The target is a DUF2513 domain-containing protein from Pseudomonas.

Target sequence: MKRCLHFSAALLIYLEDTLDPLGADSYDLLNYFSDQLNAEEENEQALLQDRLSYHLAILEGAALIRGQTQEGDESLYYTLTWAGHDYLDAHRSDAPRSYAGLL

Starting minibinder: VSLRERLKGLSPAERDRVRREYLEEQLDLFARQYGVSPGEMERIRAAVYDEFMKVPPARAESLLAHRLRRAYRKLRRQ

The predicted pose of the binder on its target:
Amino acid sequence: MKRCLHFSAALLIYLEDTLDPLGADSYDLLNYFSDQLNAEEENEQALLQDRLSYHLAILEGAALIRGQTQEGDESLYYTLTWAGHDYLDAHRSDAPRSYAGLL
Amino acid sequence: VSLRERLKGLSPAERDRVRREYLEEQLDLFARQYGVSPGEMERIRAAVYDEFMKVPPARAESLLAHRLRRAYRKLRRQ
Repeated sequence: MKRCLHFSAALLIYLEDTLDPLGADSYDLLNYFSDQLNAEEENEQALLQDRLSYHLAILEGAALIRGQTQEGDESLYYTLTWAGHDYLDAHRSDAPRSYAGLL
Repeated sequence: VSLRERLKGLSPAERDRVRREYLEEQLDLFARQYGVSPGEMERIRAAVYDEFMKVPPARAESLLAHRLRRAYRKLRRQ
């Protein structure tokens, strides 16, 4: 799977806008992108889940986000790191104008 | 029987009824497990209802379980 700079920027912006100090969990992210991408069919949902998982993994590997668990919860909660904020400040223009085609 | 199986082959109106029934079943189990009062149950229901009713069937069971725990944690923290 290839890295998408538009999807990455959109994901980082979502985390920046998240008010919960614990961050956003994978269900928050799936629901947001499912709505934005209008991913209604099971195959579209499966593709979105794979794409989201991939980008979360590479963004965490690049230390732009941090995933943490809560109290035996299987879901990770993601926040931006300092480097993630710096990256987004420099690359905010990578955010998609339209979510169409991001699947 | 899983929620995904219960929803199979149903009309939109029947799917909504089955989802509401499932939600009430899960809230009842959650209340017994965690000792949640009726007022707290209403707040938890309000926090999860809209998202649960629109989530794709494949994610519905796991989403609801996660959201009930999250809503409970937030309620007890405040």

All structures and outcomes here were computed, and none was confirmed by experiment.

## Variant 1

A58->L with H66->T versus the starting binder, the first baseline: weaker predicted binding. The binder's A58, in a loop, had no stable contact, while H66 in helix 4 hydrogen-bonded to target D25 and lay against target Y27. A shorter threonine might miss D25, but the variant could not be placed reliably, and neither mutation could be singled out.

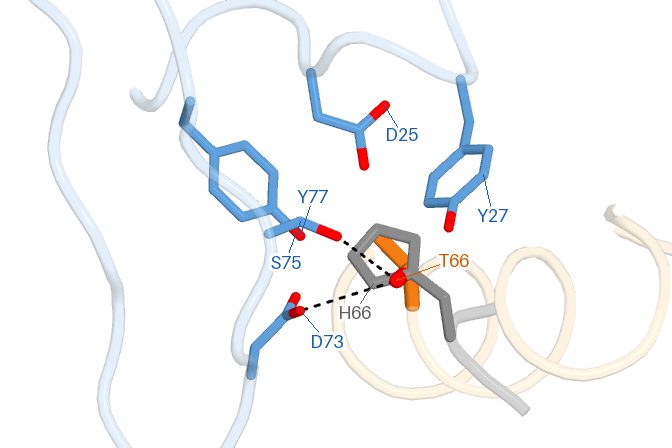
H66->T near target D25, Y27 and D73, with the old side chain gray, the new one orange and target residues blue. Each close-up shows one of several predicted models, with close polar atoms joined by dashes; the text counts only contacts that most of the models share.

## Variant 2

My prediction-based guess was that L63->P with R77->M weakened binding. Both sat in helix 4, where L63 rested against target Y27 and R77 only grazed target L22. No dependable complex emerged. Proline was the likelier suspect, since it lacks the backbone NH that a helix needs, though it was not tested alone.

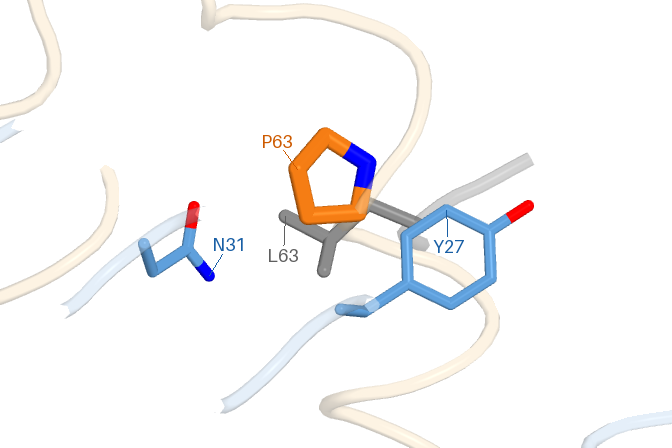
L63->P beside target Y27 and N31.

## Variant 3

With E5->A, the binder was predicted to grip the target worse. E5, in helix 1, had no lasting contact with the target, and the variant's placement was uncertain. The contacts did not explain this loss.

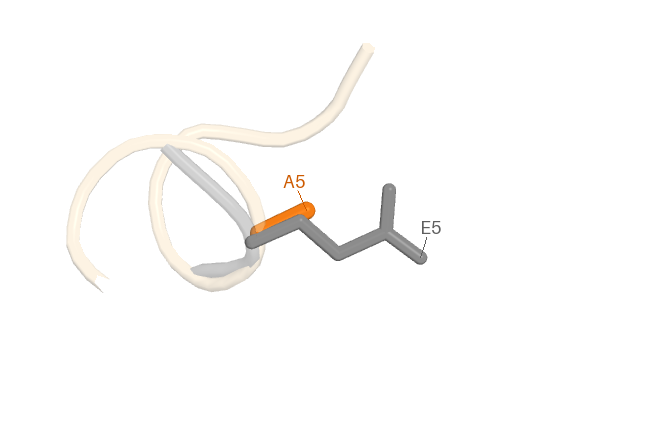
E5->A overlaid on the earlier pose, with no target residue near enough to draw.

## Variant 4

My comment on S62->G with H66->T: it seemed to help predicted binding a great deal. In helix 4, S62 had hydrogen-bonded to target Y27, which glycine merely brushed. T66 gave up the histidine's bond to target D25 but stayed against Y27, and the binder's R59 now reached that ring too.

Smaller side chains may have let the helix settle around the tyrosine. H66->T had also been in variant 1, so either the glycine drove the gain or the combination mattered. Both mutations entered the baseline.

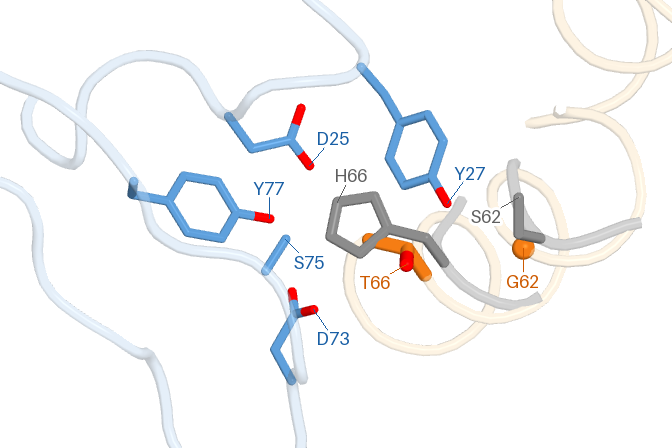
S62->G and H66->T around target D25, Y27 and D73.

## Variant 5

Consider R67->I with R73->E: relative to the baseline, predicted affinity fell sharply. In helix 4, R67 had formed salt bridges with target D25 and D28, while R73 paired with target D73 and hydrogen-bonded to target Y77. The model found no convincing complex. Removing one positive charge and reversing another probably suited this acidic surface poorly.

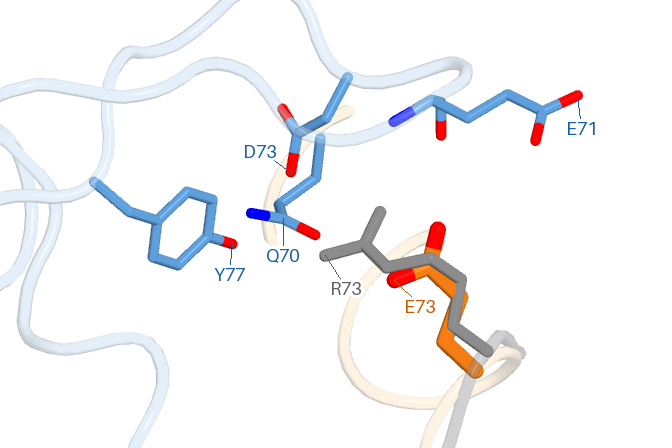
R73->E overlaid on the earlier pose, near target Q70, E71, D73 and Y77.

## Variant 6

As for R59->K with R70->K, modelled binding suffered badly. R59, in the loop, had touched target Y27 and L30 and hydrogen-bonded to target S34 and Q45. R70, in helix 4, had bridged target D25 and D28 while leaning on and hydrogen-bonding to target Y77.

The variant had no reliable placement. Lysine keeps the charge but lacks arginine's flat, many-donor end, so shape probably mattered at one or both sites.

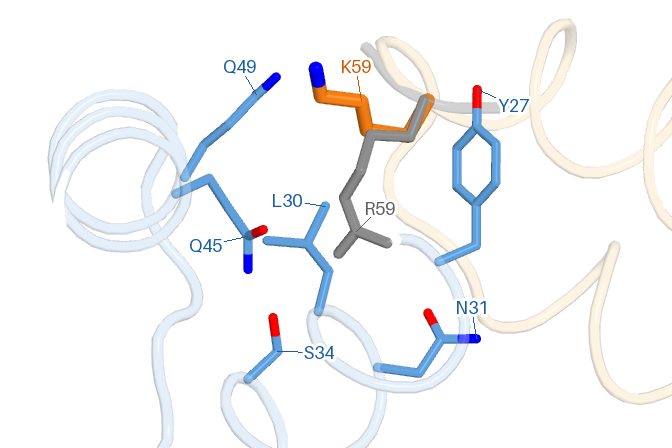
R59->K overlaid on the earlier pose, near target Y27, L30, S34 and Q45.

## Variant 7

R69->A versus the baseline: much weaker predicted binding. R69 had reached from helix 4 to hydrogen-bond with the backbone of target G72. Alanine cannot make that bond, and the complex became uncertain. This lone mutation suggested that position 69 needed a longer, polar side chain to engage the target loop.

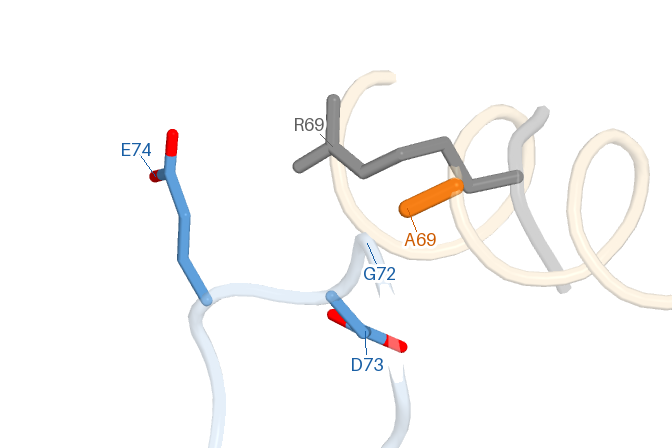
R69->A overlaid on the earlier pose, beside target G72, D73 and E74.

## Variant 8

Going by the prediction, R59->W strengthened binding. The tryptophan kept the loop's contact with target Y27 and L30. It traded arginine's hydrogen bonds to target S34 and Q45 for close packing against them, reached target Q49, and hydrogen-bonded to target N31.

A broad ring with an NH donor plausibly suited this partly greasy, partly polar patch. As the only change, W59 earned the credit and joined the baseline.

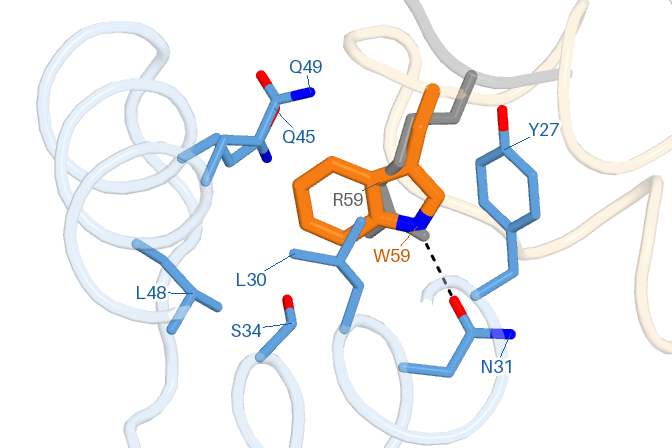
R59->W among target Y27, L30, N31, S34, Q45 and Q49.

## Variant 9

With G62->L and R73->K, the modelled grip was far worse. G62 had sat just within reach of target Y27, and R73 had engaged target D73 and Y77. The model could not settle on a complex. Leucine may have crowded Y27, or lysine may have failed to serve both of arginine's partners.

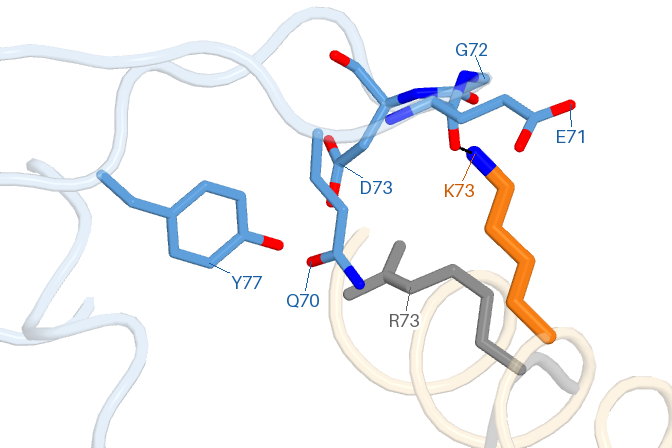
R73->K near target Q70, E71, G72, D73 and Y77.

## Variant 10

My note on W59->R with L63->M: it seemed to hurt predicted binding severely. The reversion removed tryptophan's broad contact, and methionine replaced the leucine against target Y27. This was simply variant 4 plus L63->M, yet unlike variant 4 it had no trustworthy placement. That suggested a flexible methionine supported Y27 less well than branched leucine.

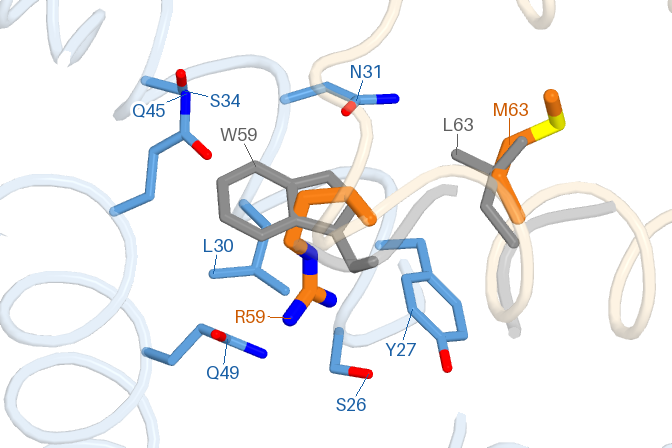
W59->R and L63->M overlaid on the earlier pose, near target Y27, L30, N31 and Q45.

## Variant 11

Take G62->A with R70->H: predicted affinity dropped far below the baseline. Alanine added a methyl group beside target Y27. Histidine, shorter and mostly neutral, was unlikely to preserve R70's salt bridges to target D25 and D28. With no dependable complex to inspect, either could have been responsible.

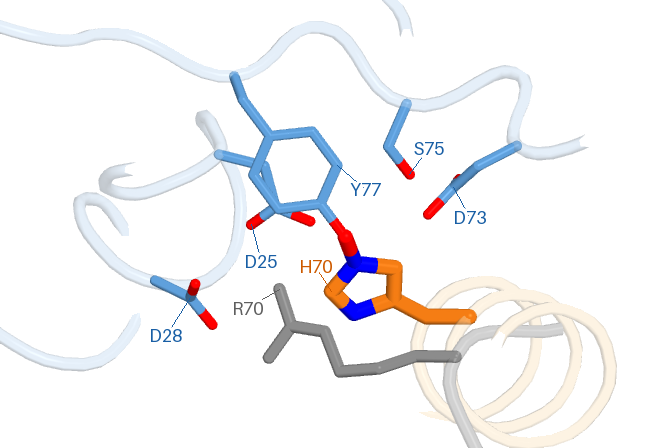
R70->H near target D25, D28, D73 and Y77.

## Variant 12

In the case of A58->L with R69->Q, predicted binding improved. A58 by now touched target Q45, and leucine extended that contact to target A46 and Q49. R69 had only been skimming target G72, D73 and E74, whereas glutamine lay against D73 and hydrogen-bonded to the E74 backbone. The binder's K74 also regained its starting salt bridge with target D20.

Leucine probably covered more of the target helix while glutamine fitted the loop, though their shares could not be separated. A58->L had been part of the loss in variant 1, so context may have mattered. Both were carried into the baseline.

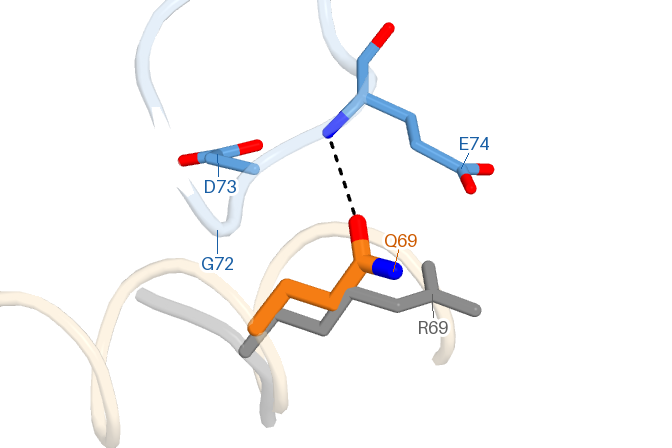
R69->Q beside target G72, D73 and E74.

## Variant 13

T66->K with R70->M versus the baseline: weaker modelled binding. K66 kept contact with target Y27, added salt bridges to target D25 and D73, and hydrogen-bonded to target S75. M70, however, only brushed target D25, D73 and Y77, losing arginine's bridges to D25 and D28 and its bond to Y77.

The binder's Q69 also let go of the target loop, and R73 lost its bridge to D73. Lysine's new contacts apparently did not repay those losses, and it may have competed with R73 for the same aspartate.

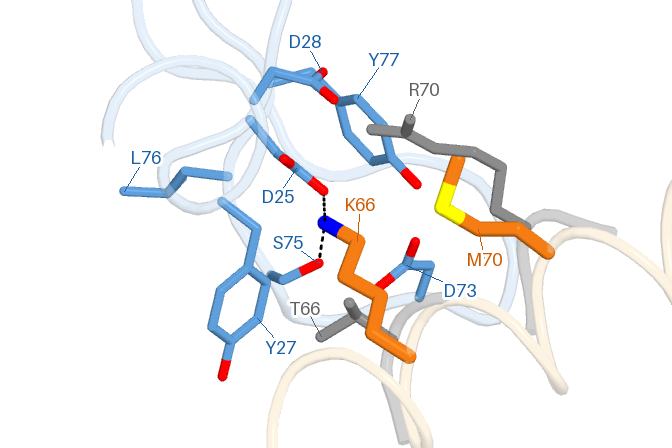
T66->K and R70->M near target D25, Y27, D28, D73, S75 and Y77.

## Variant 14

My reading of the prediction was that R67->N weakened binding greatly. Asparagine is polar, but short and uncharged, so it could not replace R67's salt bridges to target D25 and D28. The placement became unreliable. With nothing else changed, this was good evidence that position 67 needed a long, positive side chain.

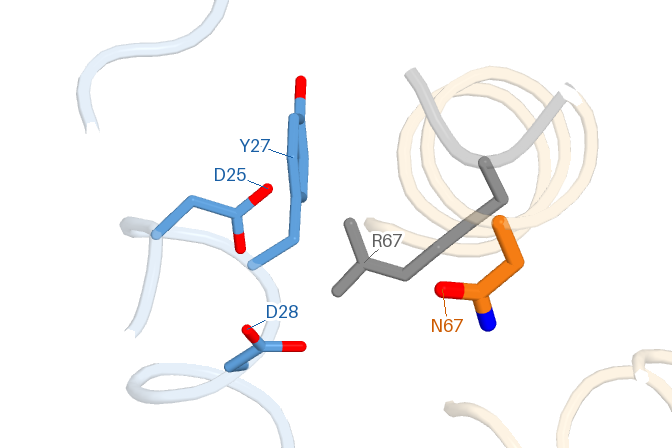
R67->N facing target D25, Y27 and D28.

## Variant 15

With L58->Y and R67->W, the binder was expected to hold the target much less well. Tyrosine put a ring where leucine had met target Q45, A46 and Q49, and tryptophan removed the charge facing target D25 and D28. No credible complex resulted. Given variant 14, losing R67 could have been enough, so this said little about tyrosine.

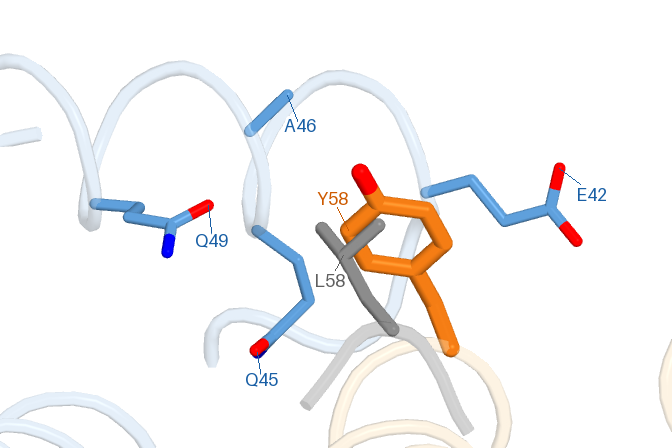
L58->Y near target E42, Q45, A46 and Q49.

## Variant 16

My comment on K74->R: it seemed to make little difference to predicted binding. Both residues formed a salt bridge from late in helix 4 to target D20, suggesting that either positive side chain would do. The baseline kept K74.

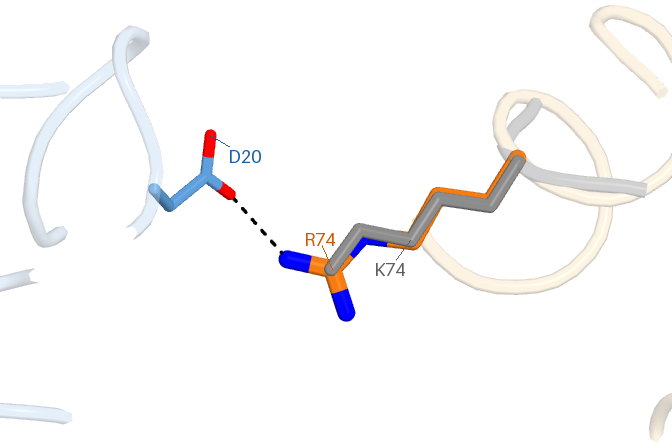
K74->R beside target D20.

## Variant 17

Consider V55->E with Q69->N: computed affinity was greatly lowered. V55, in the loop, had only lightly touched target N31, while Q69 had held target D73 and the E74 backbone. The model gave no firm placement. Asparagine may have been too short for the target loop, or the added negative charge may have been unwelcome near an acidic face.

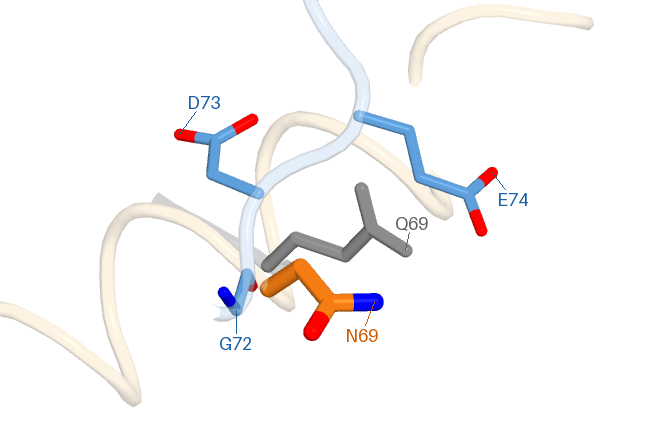
Q69->N overlaid on the earlier pose, beside target G72, D73 and E74.

## Variant 18

On L58->F with G62->L, predicted binding suffered heavily. Both added bulk, phenylalanine against target Q45, A46 and Q49, and leucine beside target Y27. The complex was left unresolved. Every enlargement of G62 had accompanied a large loss, hinting at tight space, although each came with a second mutation.

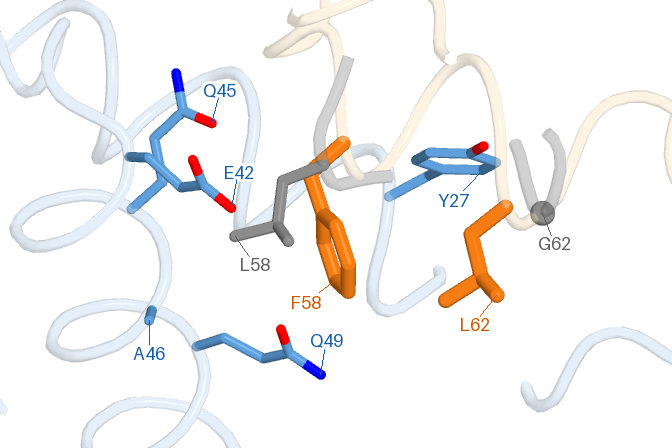
L58->F and G62->L near target Y27, E42, Q45, A46 and Q49.

## What the target wants

Variant 12 was the best design, carrying A58->L, R59->W, S62->G, H66->T and R69->Q. Its interface was confidently modelled, and its predicted binding was far better than the starting binder's.

Final minibinder: VSLRERLKGLSPAERDRVRREYLEEQLDLFARQYGVSPGEMERIRAAVYDEFMKVPPLWAEGLLATRLQRAYRKLRRQ

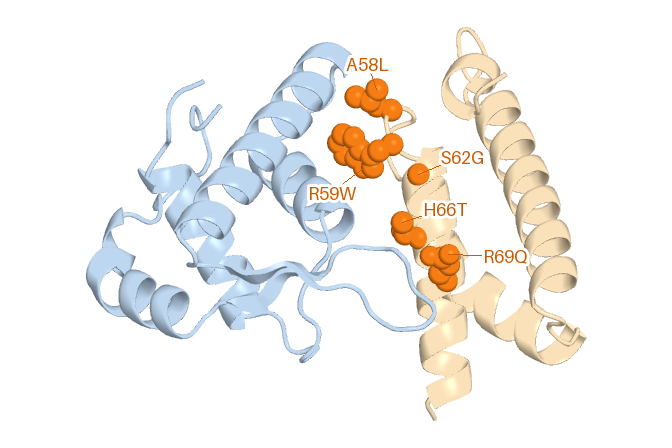
The final complex, with the target pale blue, the binder pale orange and the changed side chains as orange spheres.

The predictions favored positive side chains along helix 4: R67 and R70 facing target D25 and D28, R73 facing target D73 and Y77, and lysine or arginine at 74 facing target D20. The evidence was cleanest for R67, since 70 and 73 were only changed in pairs. The binder's R4 also paired with target E42, but was never varied.

Around target Y27, they favored tryptophan at 59, leucine at 63, and small residues at 62 and 66, namely glycine and threonine. On the flanks, the best design used leucine at 58 against the target helix and glutamine at 69 to reach the target loop's backbone.

The changes to avoid, as far as the predictions went, were replacing the arginines at 67, 70 or 73, shortening 69, and putting proline or methionine at 63. More tentatively, they disfavored bulk at 62 and aromatic rings at 58.